# Reviewing a nanobody against a Parabacteroides immunity protein

The target is an immunity protein 43 domain-containing protein from Parabacteroides distasonis, possibly a single domain of it.

Target sequence: MNGGIVDLDFIDDERNKEFWSWYLTDCIKTACSDDRLPYPASTSKVTPSAKYIPYRTQLNLWKDDEKCCAYVNSIKEILAKMVAYAQWSKCDFYCYTVENTSYTKIYYYRGNEPVQFRLGINVTIHLSGKIEKLKDLMYSLCPQEGAFYLCKITIDKGNNMDIRFGYDTRYEELKKVFRDSDFSEDFSKYPRAEKFIPDWLADILKRKRISF

Starting nanobody (VHH): QVQLQESGGGLVQAGGSLRLSCAASGRTFGIFEMGWFRKAPGKEREFVAAISLSDNVVYYADSVKGRFAFSRDNAKNTVYLQMNSLKPEDTAVYYCVAQQSVYDYNGDEIQADYWGQGTQVTVSS

The two are predicted to dock like this:
Amino acid sequence: MNGGIVDLDFIDDERNKEFWSWYLTDCIKTACSDDRLPYPASTSKVTPSAKYIPYRTQLNLWKDDEKCCAYVNSIKEILAKMVAYAQWSKCDFYCYTVENTSYTKIYYYRGNEPVQFRLGINVTIHLSGKIEKLKDLMYSLCPQEGAFYLCKITIDKGNNMDIRFGYDTRYEELKKVFRDSDFSEDFSKYPRAEKFIPDWLADILKRKRISF
Amino acid sequence: QVQLQESGGGLVQAGGSLRLSCAASGRTFGIFEMGWFRKAPGKEREFVAAISLSDNVVYYADSVKGRFAFSRDNAKNTVYLQMNSLKPEDTAVYYCVAQQSVYDYNGDEIQADYWGQGTQVTVSS
Repeated sequence: MNGGIVDLDFIDDERNKEFWSWYLTDCIKTACSDDRLPYPASTSKVTPSAKYIPYRTQLNLWKDDEKCCAYVNSIKEILAKMVAYAQWSKCDFYCYTVENTSYTKIYYYRGNEPVQFRLGINVTIHLSGKIEKLKDLMYSLCPQEGAFYLCKITIDKGNNMDIRFGYDTRYEELKKVFRDSDFSEDFSKYPRAEKFIPDWLADILKRKRISF
Repeated sequence: QVQLQESGGGLVQAGGSLRLSCAASGRTFGIFEMGWFRKAPGKEREFVAAISLSDNVVYYADSVKGRFAFSRDNAKNTVYLQMNSLKPEDTAVYYCVAQQSVYDYNGDEIQADYWGQGTQVTVSS
């Protein structure tokens, strides 16, 4: 059975929590017993495209915002259930979101070696949907600072979470997926003050004749 | 990029039927799942149905099981959602979604989600 597809609106509806729990469990069992994507994770280096990263107050403010925390906690619960059920040592979840496009990559660990893992469309879209809402909320806390392009979450089996946000780095691995127009459209939805615009983004906006 | 084109939406009376279609075009290599989600005003978007392209296994939300039938034609990049016994609560914008494997410069897999523009389904009482 391909257990990668789950109606996650069932999780948020009390009437459907038992079904969602069963379906997610079956999805995780299938993924864990099927090593169809057992690639070692490559080491990614931080892109050197931004030499100065300006201070962003939204990175502190979201921790005191009830709605931001609710989305982060919801994501944490989903990932923590996966880690606990599958008995992984930890899970790395990356969500890249530029304009209306989201991309994910997921690693799990049983020892020191990460293994890439594929979730079904329902679970992946549910997670990326929460990240997109978090992006909107964090942006609204301090709009002049812009919105993040990347959210990385690590959850270990002890339920310890690390969450990080990327704003200023255009990762080389994402150039195949994101076009310059994706970044200029994202800027139109989430404008930034000039001091938060890295040189590469400024170049894109100038070529597209977008004022900043 | 993958481009998704939905069609088949419209206005229908309760108990009626509609057939939605979604055609994927453009850079379709690596699509491994396709599905339908719906969004009604004031509600979170809701999973409806999806198909795994590797084994053609279909999954339904409980709210549509027995009423909706998801199928795929021989031209691997087009899927259909046959919606029967429609109820007013089925009223929503229906979105086709495709999930594609994209590889970064390190060879790591990225799961990209591509959305159609949506098609309105309205079920009158």

The target's site included strand residues Y103, K105 and Y107, loop residue R118, and helical residues I121, I125 and V177. Numbering is sequential along each chain, with no antibody scheme. All structures and binding effects here were computed, and none was measured.

## 1. D108->E

In the binder's CDR3, D108 hydrogen-bonded to target S42 and Y107 and formed a salt bridge with K105. The predicted effect of lengthening it was negative. Glutamate kept K105 and Y107 but lost S42, and binder E44 lost its salt bridge to target K133. The longer chain may have fitted this pose less well.

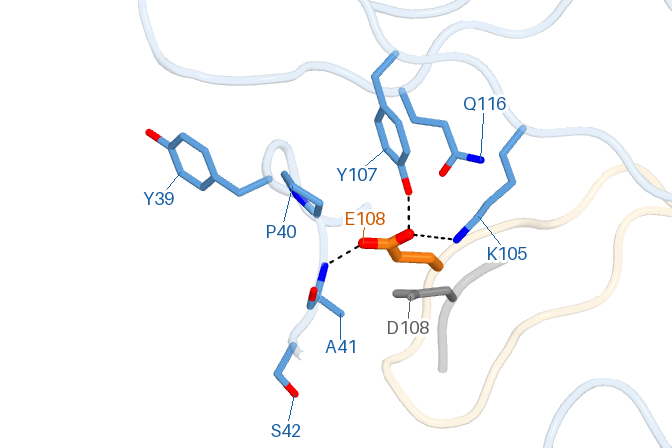
D108->E near target S42, K105 and Y107, with the old side chain gray, the new one orange and target residues blue. The close-ups each come from a single predicted structure, whose polar contacts are dashed; the text follows the consensus of the predictions, so the two can differ.

## 2. S52->R

S52, in CDR2, had no consistent contact with the target. Arginine had a positive predicted effect, and this design became the current lead. R52 formed a salt bridge with target D26 and lay against T30, probably because its long, cationic side chain spanned a gap that serine could not.

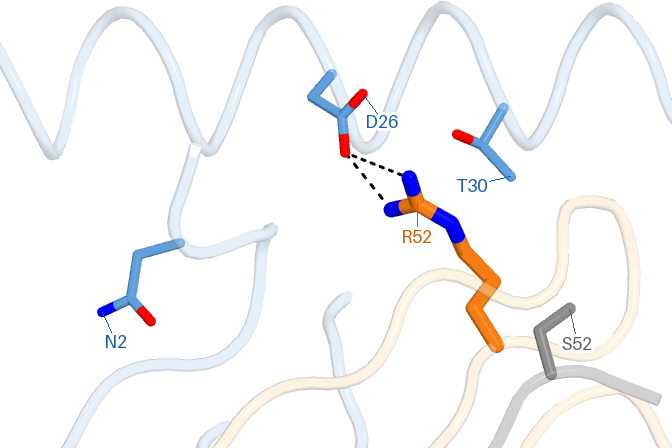
S52->R with target D26 and T30.

## 3. R52->E

This change reversed the charge of the binder residue paired with target D26. The predicted effect was strongly negative, and R52 stayed. No reliable binding arrangement emerged, so there were no new contacts to interpret, though repulsion from D26 is a plausible cause.

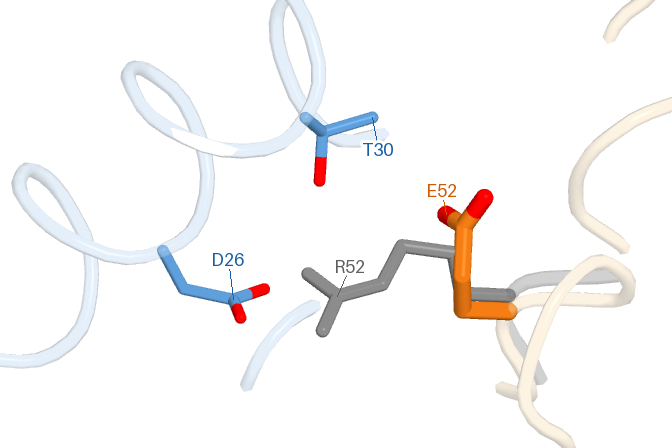
R52->E with target D26 and T30.

## 4. D113->V

In the current lead, CDR3 residue D113 made a backbone-to-backbone hydrogen bond with target S102. With valine the predicted effect was positive, and the change was carried forward. The binder shifted, V113 settled against target I125, and binder Q99 and Q111 bonded to the backbone of target L119. A nonpolar side chain likely suited I125 better than a carboxylate did.

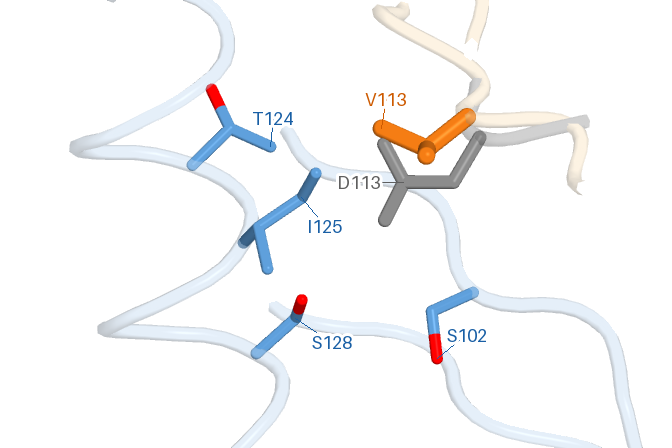
D113->V with target S102, T124 and I125.

## 5. E33->F

E33, in CDR1, hydrogen-bonded to target Y23 and the I121 backbone while resting against G120 and I121. Phenylalanine gave a negative predicted effect. It touched only I121, and the binder moved, losing contacts with target F19 and N122. The ring could not make glutamate's hydrogen bonds, which may have helped set the pose.

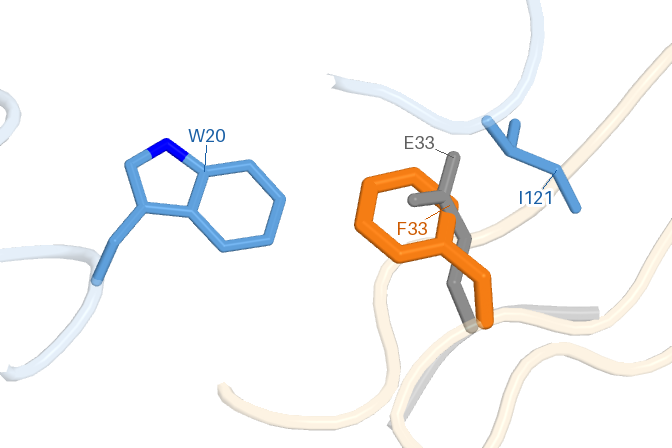
E33->F near target W20 and I121, with the old binder laid onto the new pose.

## 6. D108->E

This change returned on a lead carrying R52 and V113, where binder D108 bonded to target K105 and Y107. The predicted effect was neutral, and aspartate stayed. E108 kept both partners and added hydrogen bonds to target S42 and S44, while binder E33 and Y59 lost contacts. The cost of the extra length apparently depended on the surrounding design.

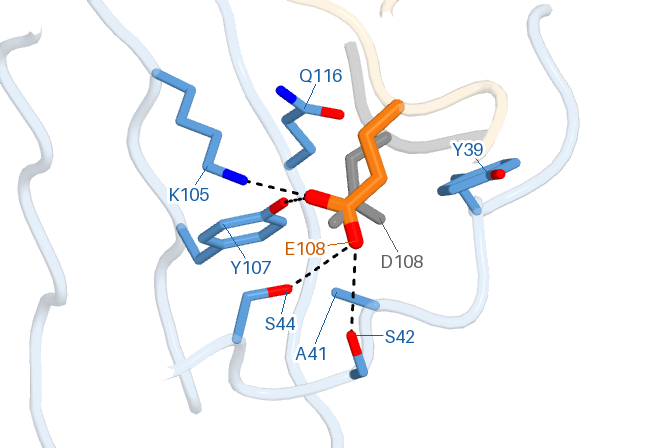
D108->E with target S42, S44, K105 and Y107.

## 7. R27->E

CDR1 residue R27 had no lasting target partner. Reversing its charge left predicted binding essentially unchanged, and the change was not kept. E27 only grazed target K176, suggesting that the position was too peripheral for charge to matter much.

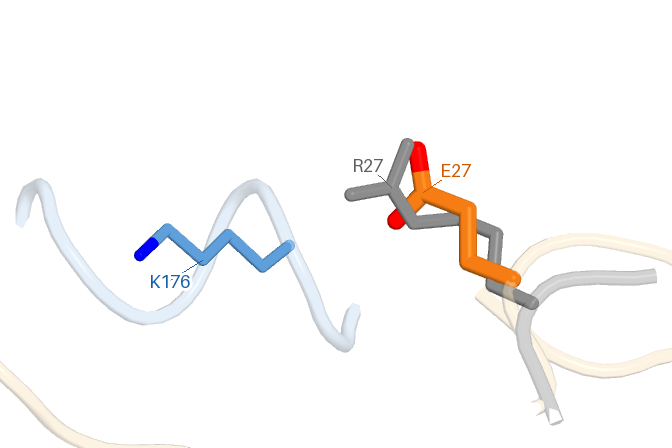
R27->E with target K176.

## 8. D104->E/D108->N/E109->D

In CDR3, D104 and D108 both paired with target K105, D104 also lay near the like-charged E173, and E109 paired with R118. The combined predicted effect was neutral, so the current lead stood. The salt bridges to K105 disappeared, but E104 still touched E173, N108 bonded to Y107, and D109 held R118. Charge pairing with K105 seemed dispensable in this combination.

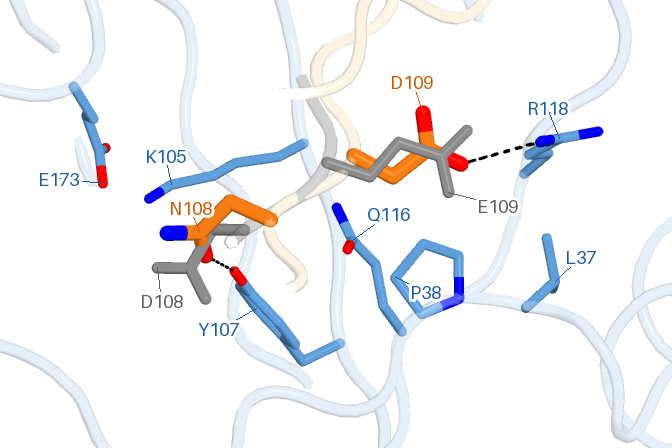
D108->N and E109->D with target K105, Y107, Q116 and R118.

## 9. Q111->E

Q111, in CDR3, paired its backbone with target T104, leaned on R118, and hydrogen-bonded to the backbone of F117 and L119. For glutamate, the predicted effect was negative. The T104 and R118 contacts survived, but the bonds to F117 and L119 did not. Glutamine's amide can donate hydrogen bonds to backbone carbonyls and a carboxylate cannot, which probably outweighed any attraction to R118.

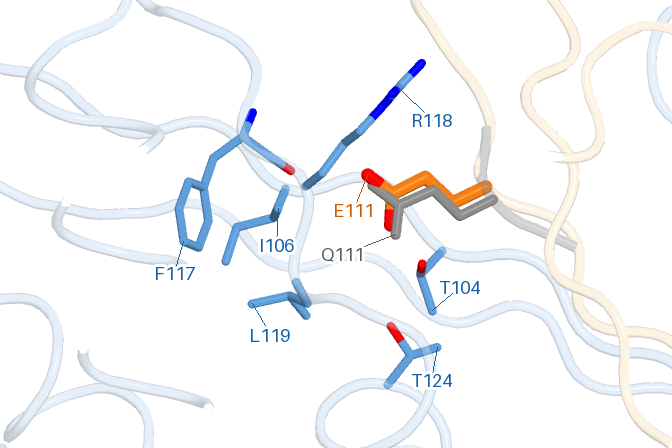
Q111->E with target T104, F117, R118 and L119.

## 10. S101->D/D108->N/I110->R

Within CDR3, S101 brushed target R118, D108 bonded to K105 and Y107, and I110 lay against K105. Together the changes had a large negative predicted effect. D101 gained a salt bridge to R118, but binder E109 and Q111 stopped packing against that residue. N108 bonded only to target S42, and R110 lay against Y103 and K105. Placing arginine beside lysine may have hurt, although no change was tested alone.

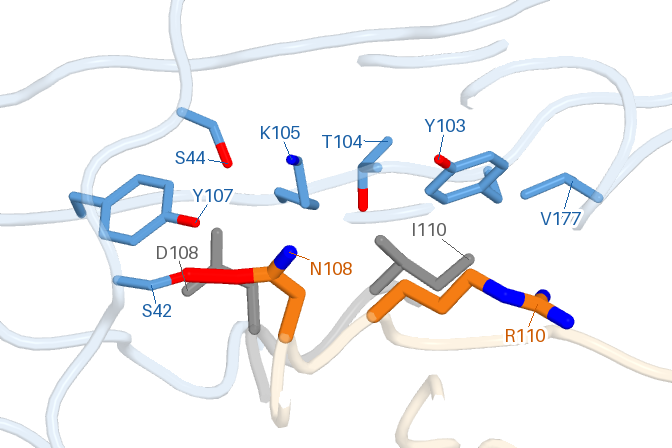
I110->R and D108->N with target S42, Y103, K105 and Y107.

## 11. F32->Y

F32, in CDR1, rested against target R118. Adding a hydroxyl made no appreciable predicted difference, and the current lead was unchanged. Tyrosine made the same contact, and its hydroxyl apparently found no partner.

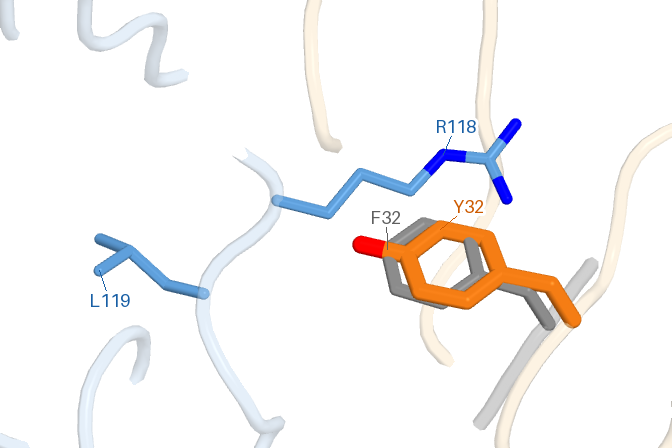
F32->Y with target R118 and L119.

## 12. S101->P

Binder S101 made only glancing contact with target R118. Proline was neutral in the prediction and was not adopted. It touched R118 just as lightly, suggesting that the serine hydroxyl contributed little and that the loop tolerated a stiffer residue.

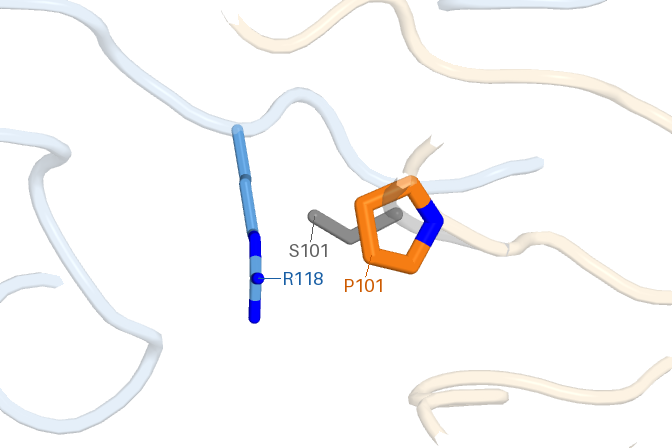
S101->P near target R118, with the old binder laid onto the new pose.

## 13. V97->M

V97, at the base of CDR3, sat against target I121. A negative predicted effect followed the change to methionine. M97 reached both I121 and I125, so lost packing did not explain it. Binder E44 came close to the like-charged target D7, which may have contributed, as may the added bulk.

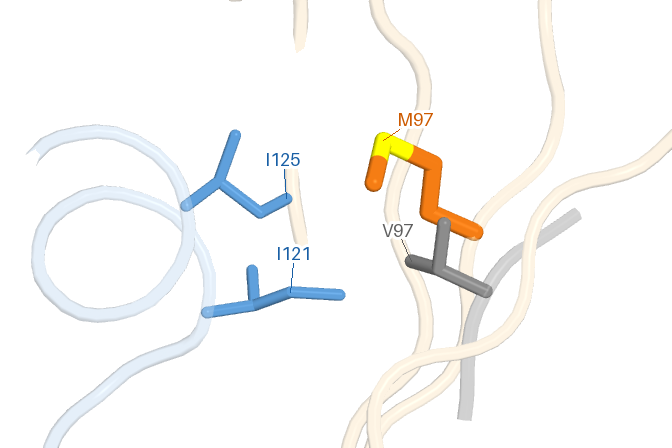
V97->M with target I121 and I125.

## 14. F32->E/Y59->F/Y105->R

Binder F32 touched target R118, Y59 in CDR2 lay against F19, W22 and Y23, and Y105 in CDR3 met E173. The predicted effect was positive, and all three changes entered the current lead. E32 formed a salt bridge with R118, whereas F59 and R105 only skimmed W22 and E173, respectively. Binder Q1 also gained contacts along target K175 to V177. The new charge pair is an appealing explanation, but it was not isolated.

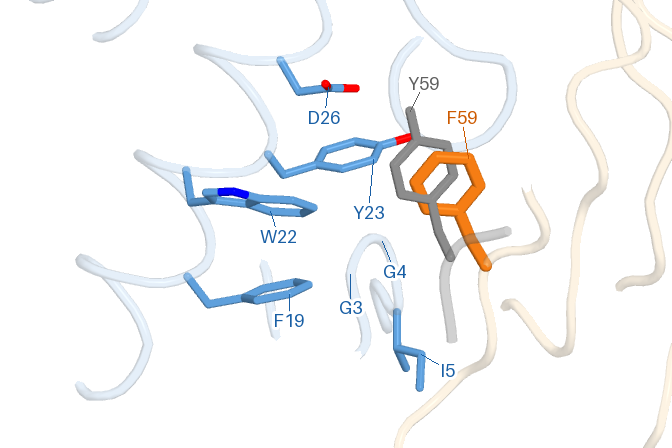
Y59->F with target F19, W22, Y23 and D26.

## 15. Q99->E/S101->A/I110->D

In CDR3, Q99 hydrogen-bonded to target T124 and the L119 backbone and touched I121. S101 grazed R118, and I110 lay across Y103 and K105. This set had a negative predicted effect. The pose shifted, and E99 traded its hydrogen bonds for a salt bridge to R118. A101 had no steady partner, while D110 kept its neighbours and bonded to Y103. Losing the amide at 99 or the nonpolar chain at 110 could each have been responsible.

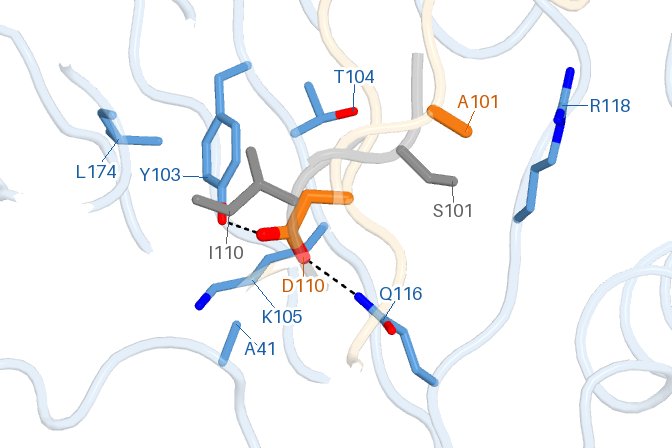
I110->D and S101->A with target Y103, K105 and R118.

## 16. F59->Y

Binder F59, in light contact with target W22, was returned to tyrosine. The predicted effect was negligible, so F59 remained. Y59 regained packing with W22 and Y23 to no evident benefit. This suggested that the gain in design 14 came from E32, R105 or both.

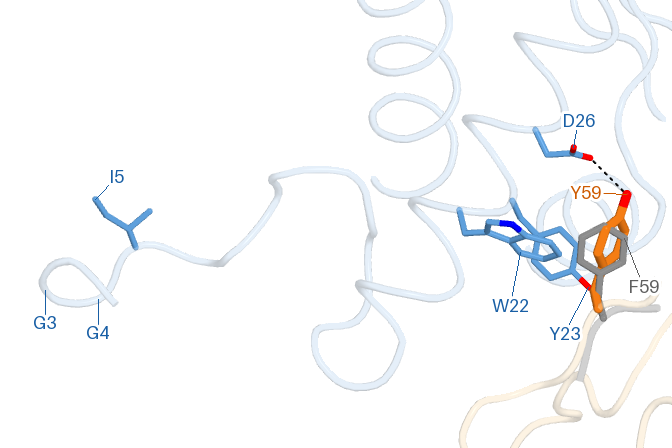
F59->Y with target W22, Y23 and D26.

## 17. Y114->M

Y114, at the end of CDR3, lay against target T101 and V177. Methionine's predicted effect was negative. M114 held no consistent contact, and binder Q1 lost its hold on target K175 to V177. The broad ring probably filled this spot and supported the neighbouring N-terminus better than a flexible chain could.

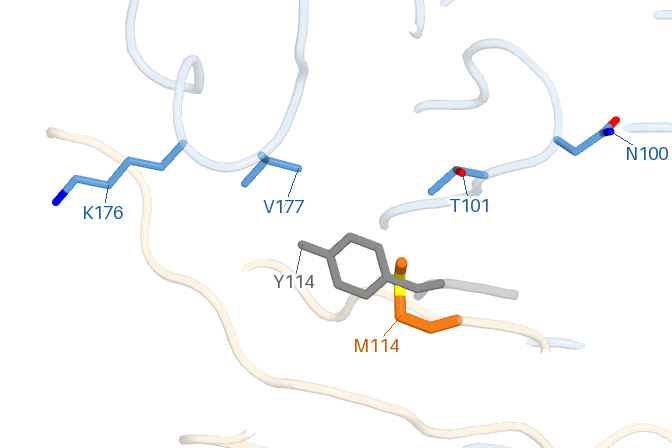
Y114->M with target T101, K176 and V177.

## What the predictions favor

Design 14 was the best overall, carrying F32->E/S52->R/Y59->F/Y105->R/D113->V. Its predicted binding was far better than the start's, and its interface was modelled with confidence.

Final sequence: QVQLQESGGGLVQAGGSLRLSCAASGRTFGIEEMGWFRKAPGKEREFVAAIRLSDNVVFYADSVKGRFAFSRDNAKNTVYLQMNSLKPEDTAVYYCVAQQSVYDRNGDEIQAVYWGQGTQVTVSS

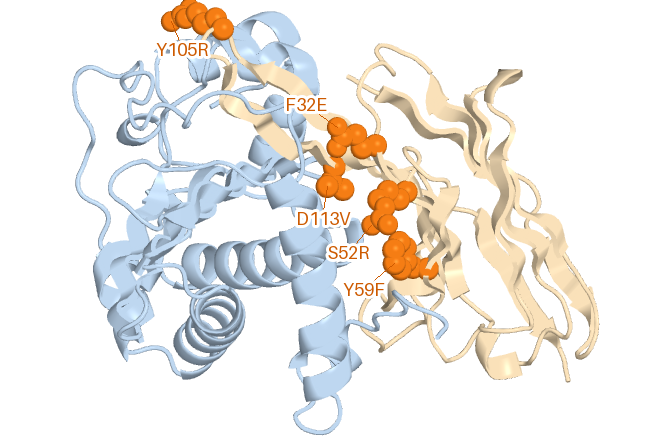
The whole final complex, with the target pale blue, the binder pale orange, and side chains that differ from the start as orange spheres.

The predictions favor nonpolar cover for target I121 and I125, supplied by binder F37, V97, V113 and W115, with valine preferred to methionine at 97. They also favor an aromatic ring at binder 114, against target T101 and V177. Binder 111 and 113 pair their backbones with the target strand at T104 and S102.

The target's backbone from L119 to I121 appears to want hydrogen-bonding partners: glutamine at binder 111, glutamate at 33, and probably glutamine at 99. Target R118 pairs with acids at binder 32 and 109, although designs that added acids at 99, 101 or 111 all fared worse. Arginine is favored at binder 52, though its salt bridge to target D26 was not among the final model's contacts.

The changes to avoid are an acid at binder 52 or 111, phenylalanine at 33, methionine at 97 or 114 and, less certainly, a charge in place of I110. Binder positions 27 and 59 tolerated the alternatives tried, as 101 did proline, while glutamate at 108 offered no predicted advantage over aspartate.